The starting design is an antibody Fv set against energy transducer TonB from Prevotellaceae, with its heavy-chain CDR-H3 lying along a target helix. Structures and changes in binding are all computed predictions, not measurements.

Target sequence: MRTITTTSSQGKSLDEVEVISKDAIAPKFMGNQDFGAFLMWIGNHLEYPSGHENEDARVVVAFTISNEGTITDIQILQEPSNPQFGQQVVKLLKQCPRWAPGRLASGKPTDIRYTLPIRFSKTRK

Starting design: VH: EVQLVQSGAEVKKPGESLKISCQAFGYNPKYSYMEWIRQMPGQGLEWIGLIRPLDSDTNYNENFKGQATLSADKSSSTAYLQWSSLKASDTAMYFCARELPIYLFFDALVYWGQGTMVTVSS VL: DVVMTQTPLSLPVTPGEPASISCTSGQSLVDSEGDTLLHWYLQKPGQSPKLLIYKASNRFSGVPDRFSGSGSGTDFTLKISRVEAEDVGVYFCSQGVDELYTFGQGTKLEIK

In silico complex, binder last:
Amino acid sequence: MRTITTTSSQGKSLDEVEVISKDAIAPKFMGNQDFGAFLMWIGNHLEYPSGHENEDARVVVAFTISNEGTITDIQILQEPSNPQFGQQVVKLLKQCPRWAPGRLASGKPTDIRYTLPIRFSKTRK
Amino acid sequence: EVQLVQSGAEVKKPGESLKISCQAFGYNPKYSYMEWIRQMPGQGLEWIGLIRPLDSDTNYNENFKGQATLSADKSSSTAYLQWSSLKASDTAMYFCARELPIYLFFDALVYWGQGTMVTVSS
Amino acid sequence: DVVMTQTPLSLPVTPGEPASISCTSGQSLVDSEGDTLLHWYLQKPGQSPKLLIYKASNRFSGVPDRFSGSGSGTDFTLKISRVEAEDVGVYFCSQGVDELYTFGQGTKLEIK
């Protein structure tokens, strides 16, 4: 199997998301941007479900950056009882710009799978 | 692509009022808090307050209550800071800054405006 | 109000040498969900502040890996493994517990 899987759990740091084999190259958002730039893109484009803007919600999503640089295999791992929050996440990820794919040490493109917690919060205090 | 653009520098006299603006580009800002911070010449950063354009939820630094008023127009993606009865000690660079609405960076201020210099001289 | 104290206030450094800046708070910066709301900013001369480190230890997008943050609770450290000329400016720590933001006094890093 030539797929490297990297999982970000529980809102941990970008450094933990970047823990990929030292012989492998991580995917690059929009060709040349790091994972943090992707997170900013999510934050700038994600919409709340209409009528639910004052609710806190946590969605954990898994997805693959394919060897062709596209997001595939989107799976909601955790969501609130209101499915609209997960639906907003899926809708946004389907609109994601193309990536430069991850690469194995050999230089061959490979699938890389991520798990990402996303919080819809009115306030954290 | 994402930008916060502030209104231009102002020169004021003591007792005058101030209204400066911060316009967001490249995203819809209504879901996230907009923060206002000032910096007196040669000094550190002072937090003034925050506003969420969605519902005008606001909170102020207690030291500036009664002087600062925050407002927002979500249709124009613009936030405003008003300051009543300026004093010479209110001479400062005034910044707007924004966190992202999806607490991925929590309350860290990811985007900053270029600043608006306000000079109050008698 | 949460008091944030930075040391040193002035930090002259020879290029290529390490630098370390301390930030301490009067109370814990851990929120009810276990997240640490301590951030670091760099204000280069003539510029607005820019986010450097969020949640004590996470480098923001585009920040060089010579910058690292550590600490928990009330005591925090920003380290630069090898200072470069472009690192000149004022470093601020901040907190946002209870929706009230407080900044440290700032540490002016200079090349000597």
């Amino acid at each position: 199997m030539r797929t490297i899987t990297t999982t970000s759990s529980q809102g941990k740091s970008l450094d933990e998301v970047e823990v990929i084999s030292k012989d492998a190259i991580a995917p690059k958002f929009m060709g040349n941007q790091d994972f943090g730039a992707f997170l900013m893109w999510i934050g700038n484009h994600l919409e709340y479900p209409s009528g639910h803007e004052n609710e806190d919600a946590r969605v954990v999503v898994a997805f693959t950056i394919s060897n062709e640089g596209t997001i595939t295999d989107i799976q909601i791992l955790q969501e609130p009882s209101n499915p609209q929050f997960g639906q907003q996440v899926v809708k946004l990820l389907k609109q994601c710009p193309r990536w430069a794919p991850g690469r194995l040490a050999s230089g061959k493109p490979t699938d890389i799978r991520y798990t990402l917690p996303i919080r819809f919060s009115k306030t954290r205090k | 692509e994402v930008q916060l653009v502030q209104s231009g520098a102002e020169v004021k006299k003591p007792g005058e009022s101030l209204k400066i603006s911060c316009q967001a580009f490249g995203y819809n800002p209504k879901y996230s808090y907009m923060e206002w911070i000032r910096q007196m010449p040669g000094q550190g950063l002072e937090w003034i307050g925050l506003i969420r354009p969605l519902d005008s939820d606001t909170n102020y630094n207690e030291n500036f209550k009664g002087q600062a008023t925050l407002s927002a127009d979500k249709s124009s993606s613009t936030a405003y800071l008003q300051w009543s009865s300026l004093k010479a000690s209110d001479t400062a660079m005034y910044f707007c800054a924004r966190e992202l609405p999806i607490y991925l960076f929590f309350d860290a201020l990811v985007y900053w405006g270029q600043g608006t210099m306000v000079t109050v001289s008698s | 109000d949460v008091v944030m104290t930075q040391t040193p206030l002035s930090l002259p450094v020879t290029p290529g040498e390490p630098a370390s800046i301390s930030c301490t708070s009067g109370q814990s910066l851990v929120d009810s969900e276990g997240d640490t709301l301590l951030h670091w900013y760099l204000q280069k001369p003539g510029q607005s502040p820019k986010l450097l480190i969020y949640k004590a230890s996470n480098r923001f997008s585009g920040v060089p890996d010579r910058f690292s943050g550590s600490g928990s609770g009330t005591d925090f450290t920003l380290k630069i493994s090898r200072v470069e000329a472009e690192d000149v400016g004022v470093y601020f720590c901040s907190q946002g517990v209870d929706e009230l933001y407080t900044f440290g006094q700032g540490t002016k890093l200079e090349i000597k």

Binder residues are marked HC (heavy chain) or LC (light chain), and unmarked residues belong to the target. Numbering runs sequentially along each chain.

HC L100 through HC F105 cover the helix around L39, M40, I42 and G43 and reach toward S121 and T123. LC F60 and LC S61 meet the helix's near end, HC Y31 lies against E47 and Y48, and LC E33 pairs with R119. Each step mutates the running best, initially this design.

The first step, HC P53→L, replaces a CDR-H2 proline that has no stable contact with the target. Predicted binding is essentially unchanged, and the proline stays. Leucine makes no lasting contact either, so the position probably contributes little directly.

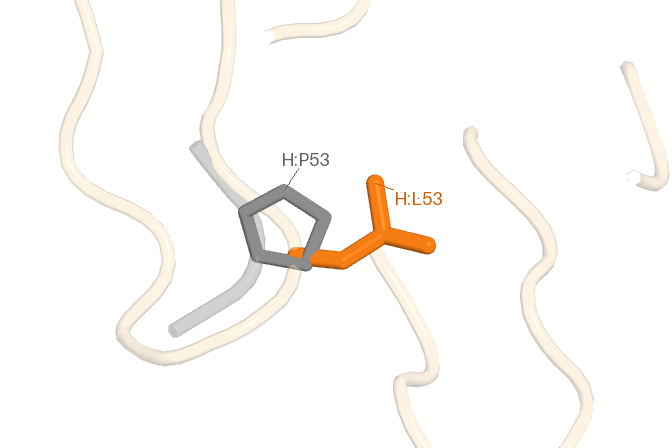
HC P53→L, with no target residue near enough to draw; close-ups show the old side chain in gray, the new in orange and target residues in blue. Throughout, dashed lines are the polar contacts of just the one model drawn; the discussion ignores those that don't recur across predictions.

LC D35→R reverses the charge of a CDR-L1 residue that only grazes R119. The mutation is predicted to strengthen binding and joins the running best. The arginine has no steady partner at this stage, and HC Y31 and HC R52 lose contact with E53 and K122, respectively, so the contacts do not explain the gain.

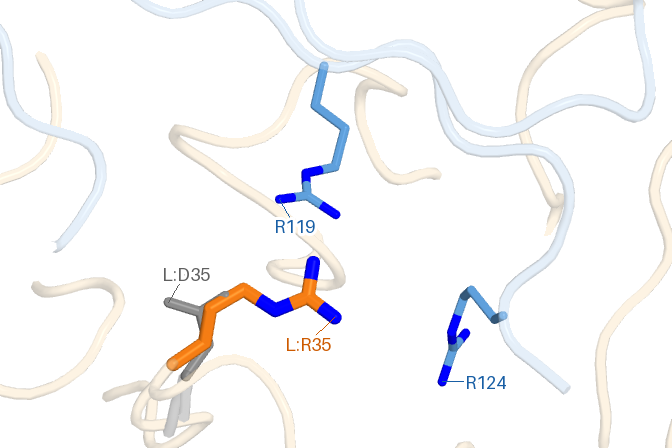
LC D35→R, shown with target R119 and R124.

Next come HC I102→G, HC Y103→N and HC F105→M, all in CDR-H3. The isoleucine rests on L39 and G43, the tyrosine on R119, and the phenylalanine on L39 and M40. Together they are expected to enhance affinity, and all three are carried forward.

The pose shifts, and HC G102 forms a backbone-to-backbone hydrogen bond with R119. HC N103 stays against R119, HC M105 lies on G36 and L39, and HC L104 gains contact with I42. Smaller, more flexible residues may let the loop approach the target strand, though no single mutation can be credited.

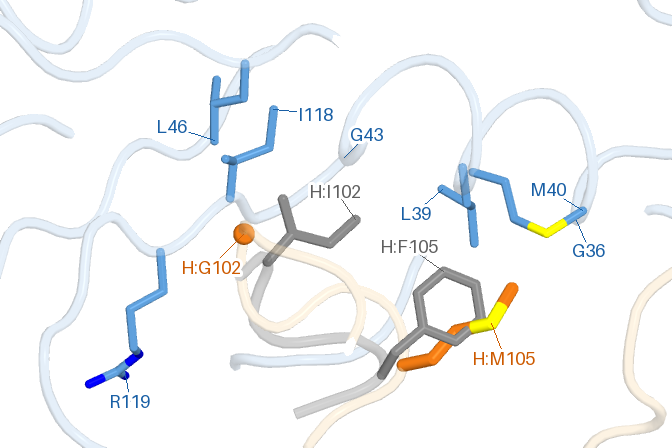
HC I102→G and HC F105→M, shown with target G36, L39, M40, G43 and R119.

HC E35→T removes a CDR-H1 salt bridge with R124. Expected affinity holds about level, and the glutamate is retained. Threonine makes no persistent contact, which suggests the bridge is dispensable, perhaps because it barely repays the cost of shedding water from both charges.

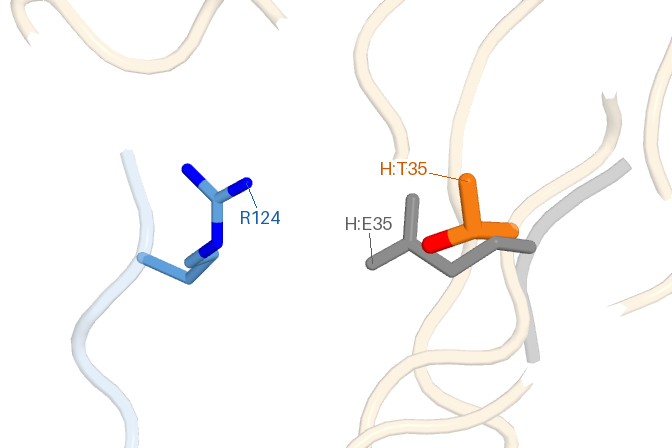
HC E35→T, shown with target R124.

HC G102→D puts an acidic side chain on the residue whose backbone bonds to R119. This is predicted to weaken binding sharply, so glycine stays. The backbone bond disappears, the pose moves, and aspartate only brushes L39, I42, G43 and R119. HC L104 also loses I42. A charged group probably fits poorly in this close, largely nonpolar space.

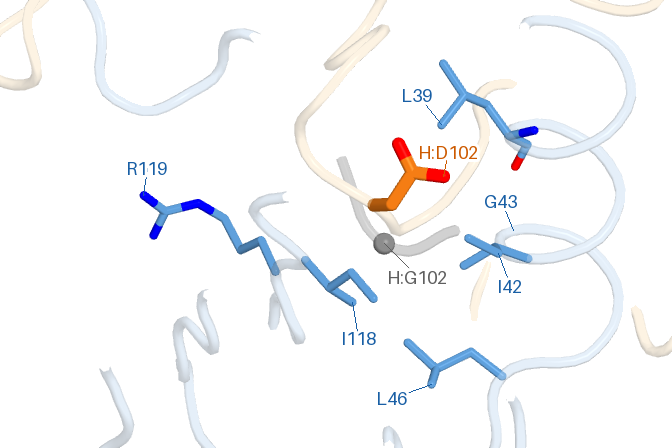
HC G102→D, shown with target L39, I42, G43 and R119.

In CDR-L2, LC S61→Y replaces a serine that hydrogen-bonds to D34 and sits against G36. The mutation is expected to reduce affinity and is dropped. Tyrosine lies against D34 and A37, but the serine's hydrogen bond is gone, as is the one from the LC G62 backbone to D34. The ring likely keeps the loop from nestling against the start of the helix.

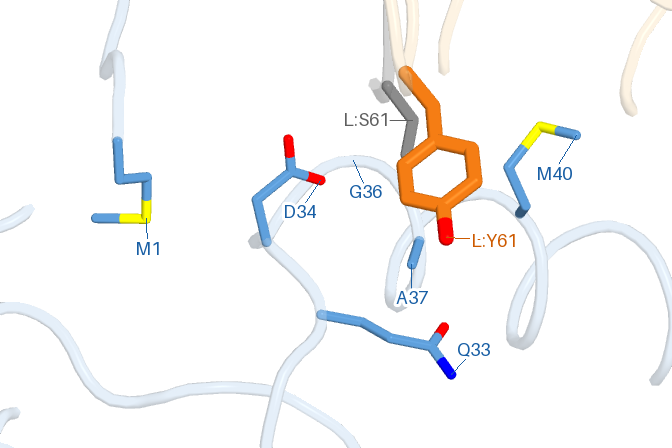
LC S61→Y, shown with target D34, G36 and A37.

HC Y31→I exchanges a CDR-H1 tyrosine that hydrogen-bonds to E47 and leans on E47 and Y48. Binding is predicted to stay much the same, and the running best stands. Isoleucine contacts L46 and Y48, so nonpolar packing may make up for the lost bond.

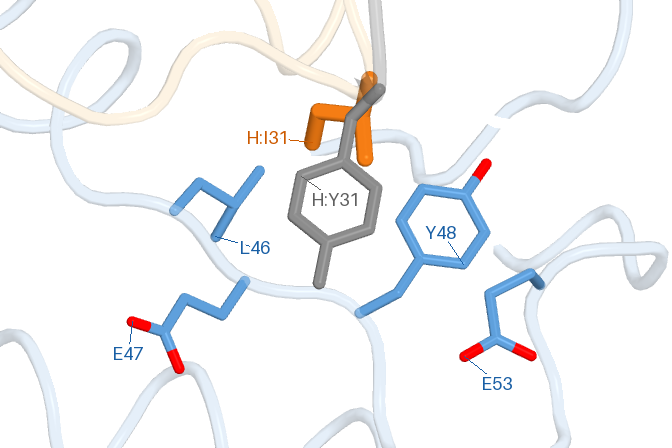
HC Y31→I, shown with target L46, E47 and Y48.

LC G96→T adds a side chain in CDR-L3, where glycine has only a glancing contact with R124. Expected affinity hardly moves, and the mutation is not kept. Threonine is just as loosely engaged with R124, so it appears to fit without adding anything.

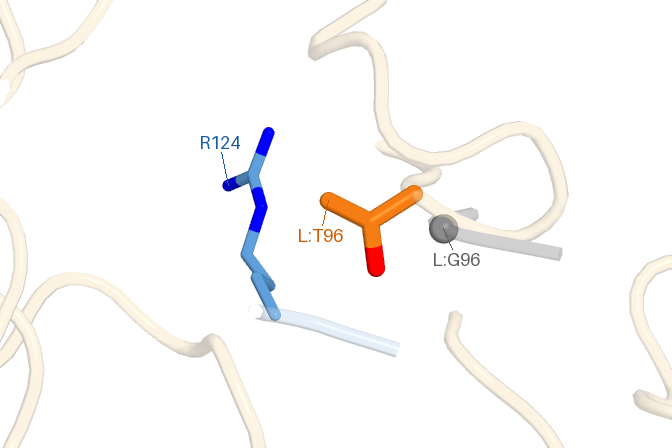
LC G96→T, shown with target R124.

The next step combines HC F106→L, LC R35→I and LC K55→L. The phenylalanine has no steady contact, the arginine now lies near the like-charged R119, and the lysine skims D15. A large drop in affinity is expected, and the set is discarded.

None of the new residues engages the target steadily, and HC M105 loses G36. Removing two positive charges near the acidic D15 and E16 may be costly, or the smaller HC L106 may support CDR-H3 less well. The step cannot separate these possibilities.

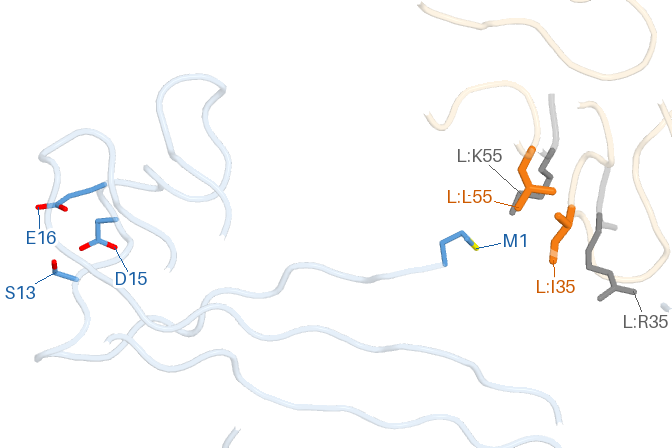
LC R35→I and LC K55→L, shown with target S13, D15 and E16.

HC Y33→N shortens a CDR-H1 residue that hydrogen-bonds to the K122 backbone and lies against R124. The prediction is for little change in binding, and tyrosine remains. Asparagine scarcely reaches R124, but HC R52 gains a hydrogen bond to the E53 backbone, which may offset the loss.

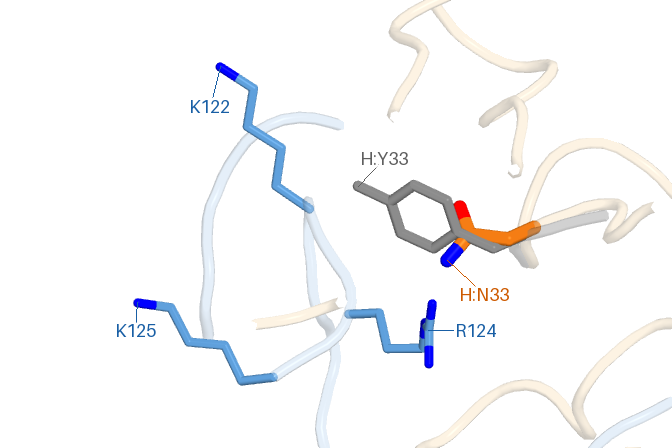
HC Y33→N, shown with target K122, R124 and K125.

HC R52→L, LC R59→K and LC E99→T are made together. HC R52, in CDR-H2, hydrogen-bonds to N54 and rests on K122; LC R59 has no regular partner; LC E99, in CDR-L3, touches K125. The combination is predicted to weaken binding and is set aside.

Leucine keeps the K122 contact but loses N54, lysine remains unengaged, and threonine meets R124 through packing and a backbone hydrogen bond. Losing an acid beside the target's basic tail could contribute, but the cause is not isolated.

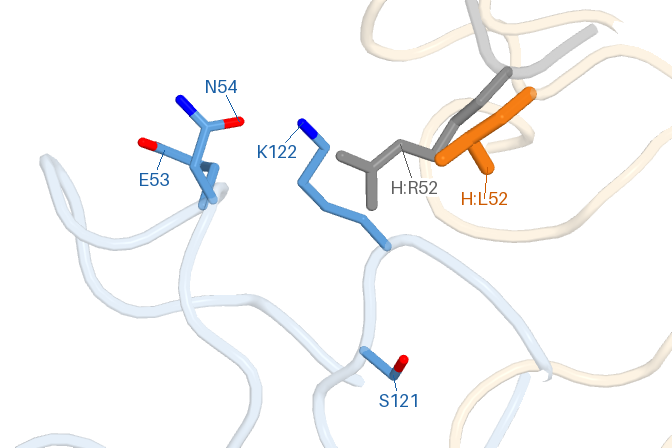
HC R52→L, shown with target E53, N54, S121 and K122.

HC R52→Y, on its own, replaces the same arginine between N54 and K122. It is expected to enhance affinity and enters the running best.

Tyrosine also gives up N54 and lies against K122. Around it, HC D57 gains a salt bridge with K122, while HC Y33 packs against K122 and bonds to the R124 backbone. A neutral ring plausibly cradles the lysine and frees it to pair with nearby acids. The leucine set also removed this charge but did not gain these contacts, so the ring itself may matter.

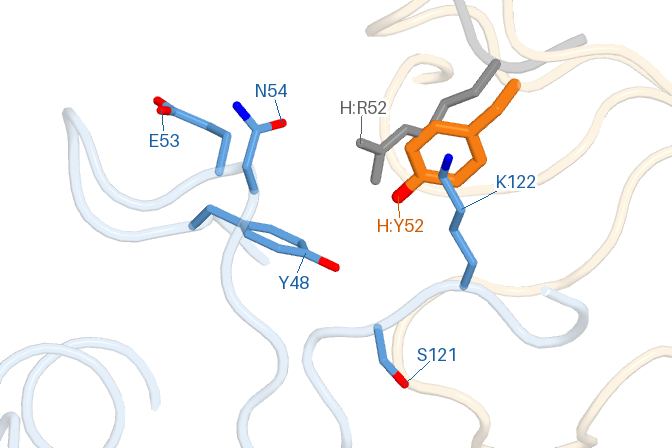
HC R52→Y, shown with target N54, S121 and K122.

Another step groups HC L104→F, LC E33→N and LC S61→G. The leucine sits on L39 and I42. The glutamate, though near D15, forms salt bridges with R58 and R119, and the serine bonds to D34 and the A37 backbone while touching G36. Together they are predicted to weaken binding greatly, and none is kept.

Phenylalanine extends its packing to L116 and I118, but asparagine and glycine make only faint contacts, and HC E99 loses T123. The lost polar interactions probably outweigh any added packing, although the ring could itself be too bulky.

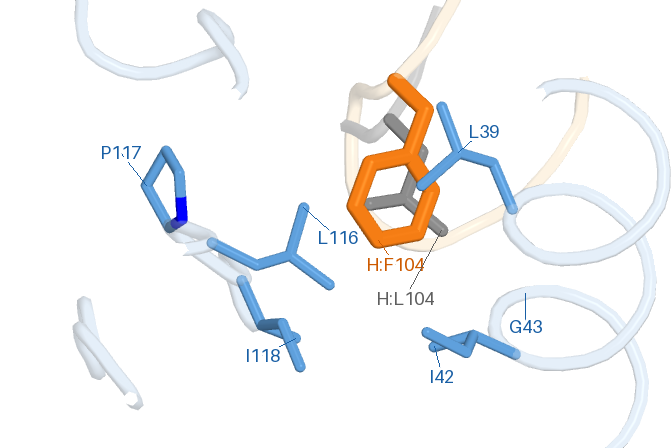
HC L104→F, shown with target L39, I42, L116 and I118.

HC D107→G removes a CDR-H3 salt bridge with R124. Affinity is expected to fall, so aspartate stays. Glycine hardly meets R124, and although LC G96 gains a backbone bond to it, HC Y33 loses its own and HC N103 loses its bond to S121. The aspartate seems to position the target's tail for its neighbors.

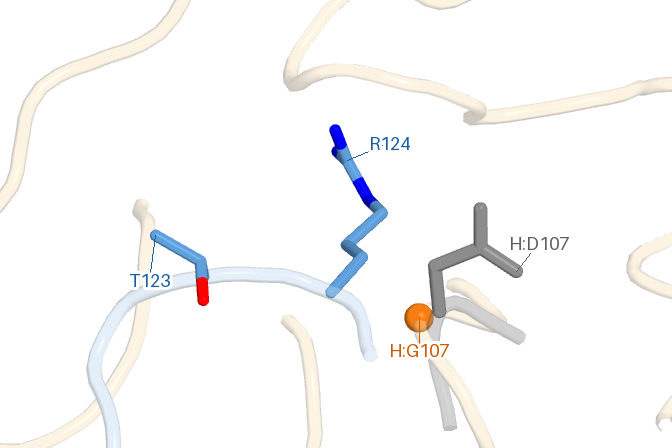
HC D107→G, shown with target T123 and R124.

LC F60→T replaces a CDR-L2 ring that rests on M40. Weaker binding is predicted, and the phenylalanine is retained. Threonine only brushes D34, and LC S61 loses its bond to the A37 backbone. HC V110 picks up contact with M40, but apparently cannot replace the ring's broad nonpolar surface.

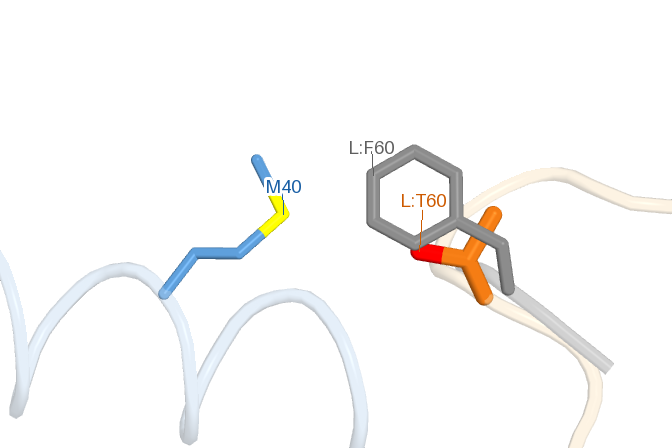
LC F60→T, shown with target M40.

HC D107→Q, LC G34→P and LC E99→L form the next step. The aspartate pairs with R124, the CDR-L1 glycine has no stable contact, and the glutamate lies against R124 and K125, bonding to the latter's backbone. The set is expected to reduce affinity and is not adopted.

Glutamine and leucine both touch R124 without a countercharge, and proline grazes D15. As with HC D107→G, the bonds from HC Y33 to R124 and HC N103 to S121 vanish. That points toward the lost aspartate, though the other mutations may contribute.

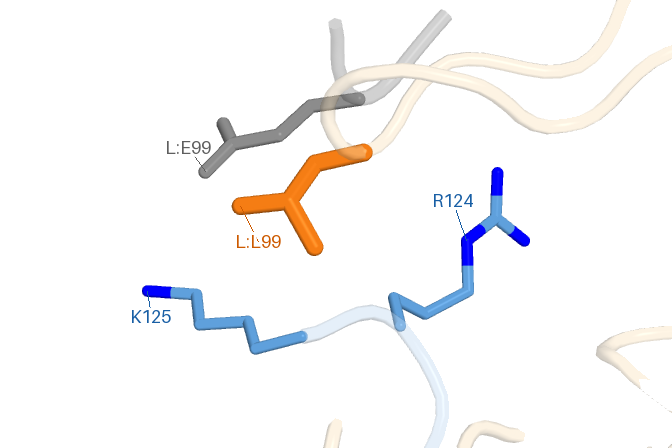
LC E99→L, shown with target R124 and K125.

The best design overall carries LC D35→R, HC I102→G, HC Y103→N, HC F105→M and HC R52→Y. It is predicted to bind much more strongly than the start, with a confidently modelled interface.

Final design: VH: EVQLVQSGAEVKKPGESLKISCQAFGYNPKYSYMEWIRQMPGQGLEWIGLIYPLDSDTNYNENFKGQATLSADKSSSTAYLQWSSLKASDTAMYFCARELPGNLMFDALVYWGQGTMVTVSS VL: DVVMTQTPLSLPVTPGEPASISCTSGQSLVDSEGRTLLHWYLQKPGQSPKLLIYKASNRFSGVPDRFSGSGSGTDFTLKISRVEAEDVGVYFCSQGVDELYTFGQGTKLEIK

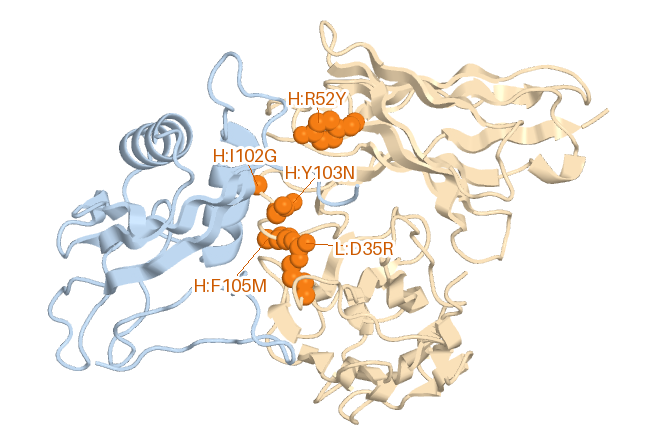
The whole final complex, with the target in pale blue, the binder in pale orange and side chains that differ from the start as orange spheres.

Against this target, the predictions favor nonpolar cover for the helix face at L39, M40 and I42, supplied here by HC L100, HC L104, HC M105 and the ring of LC F60. They favor glycine at HC 102, whose backbone bonds to R119, and a small hydrogen-bonding serine at LC 61 beside D34. Charge at the former and bulk at the latter are best avoided.

For the basic tail, they favor tyrosine at HC 52 against K122, with HC D55 and HC D57 as countercharges, and aspartate at HC 107 for R124. The evidence on light-chain charges comes mostly from grouped mutations, but supports keeping LC E33 toward R58 and R119, LC E99 by K125, and LC R35 and LC K55, which end up paired with D15 and E16. HC 31, HC 33, HC 35, HC 53 and LC 96 each tolerate the substitution tried. Added packing is not expected to help where it comes at the cost of the main polar anchors.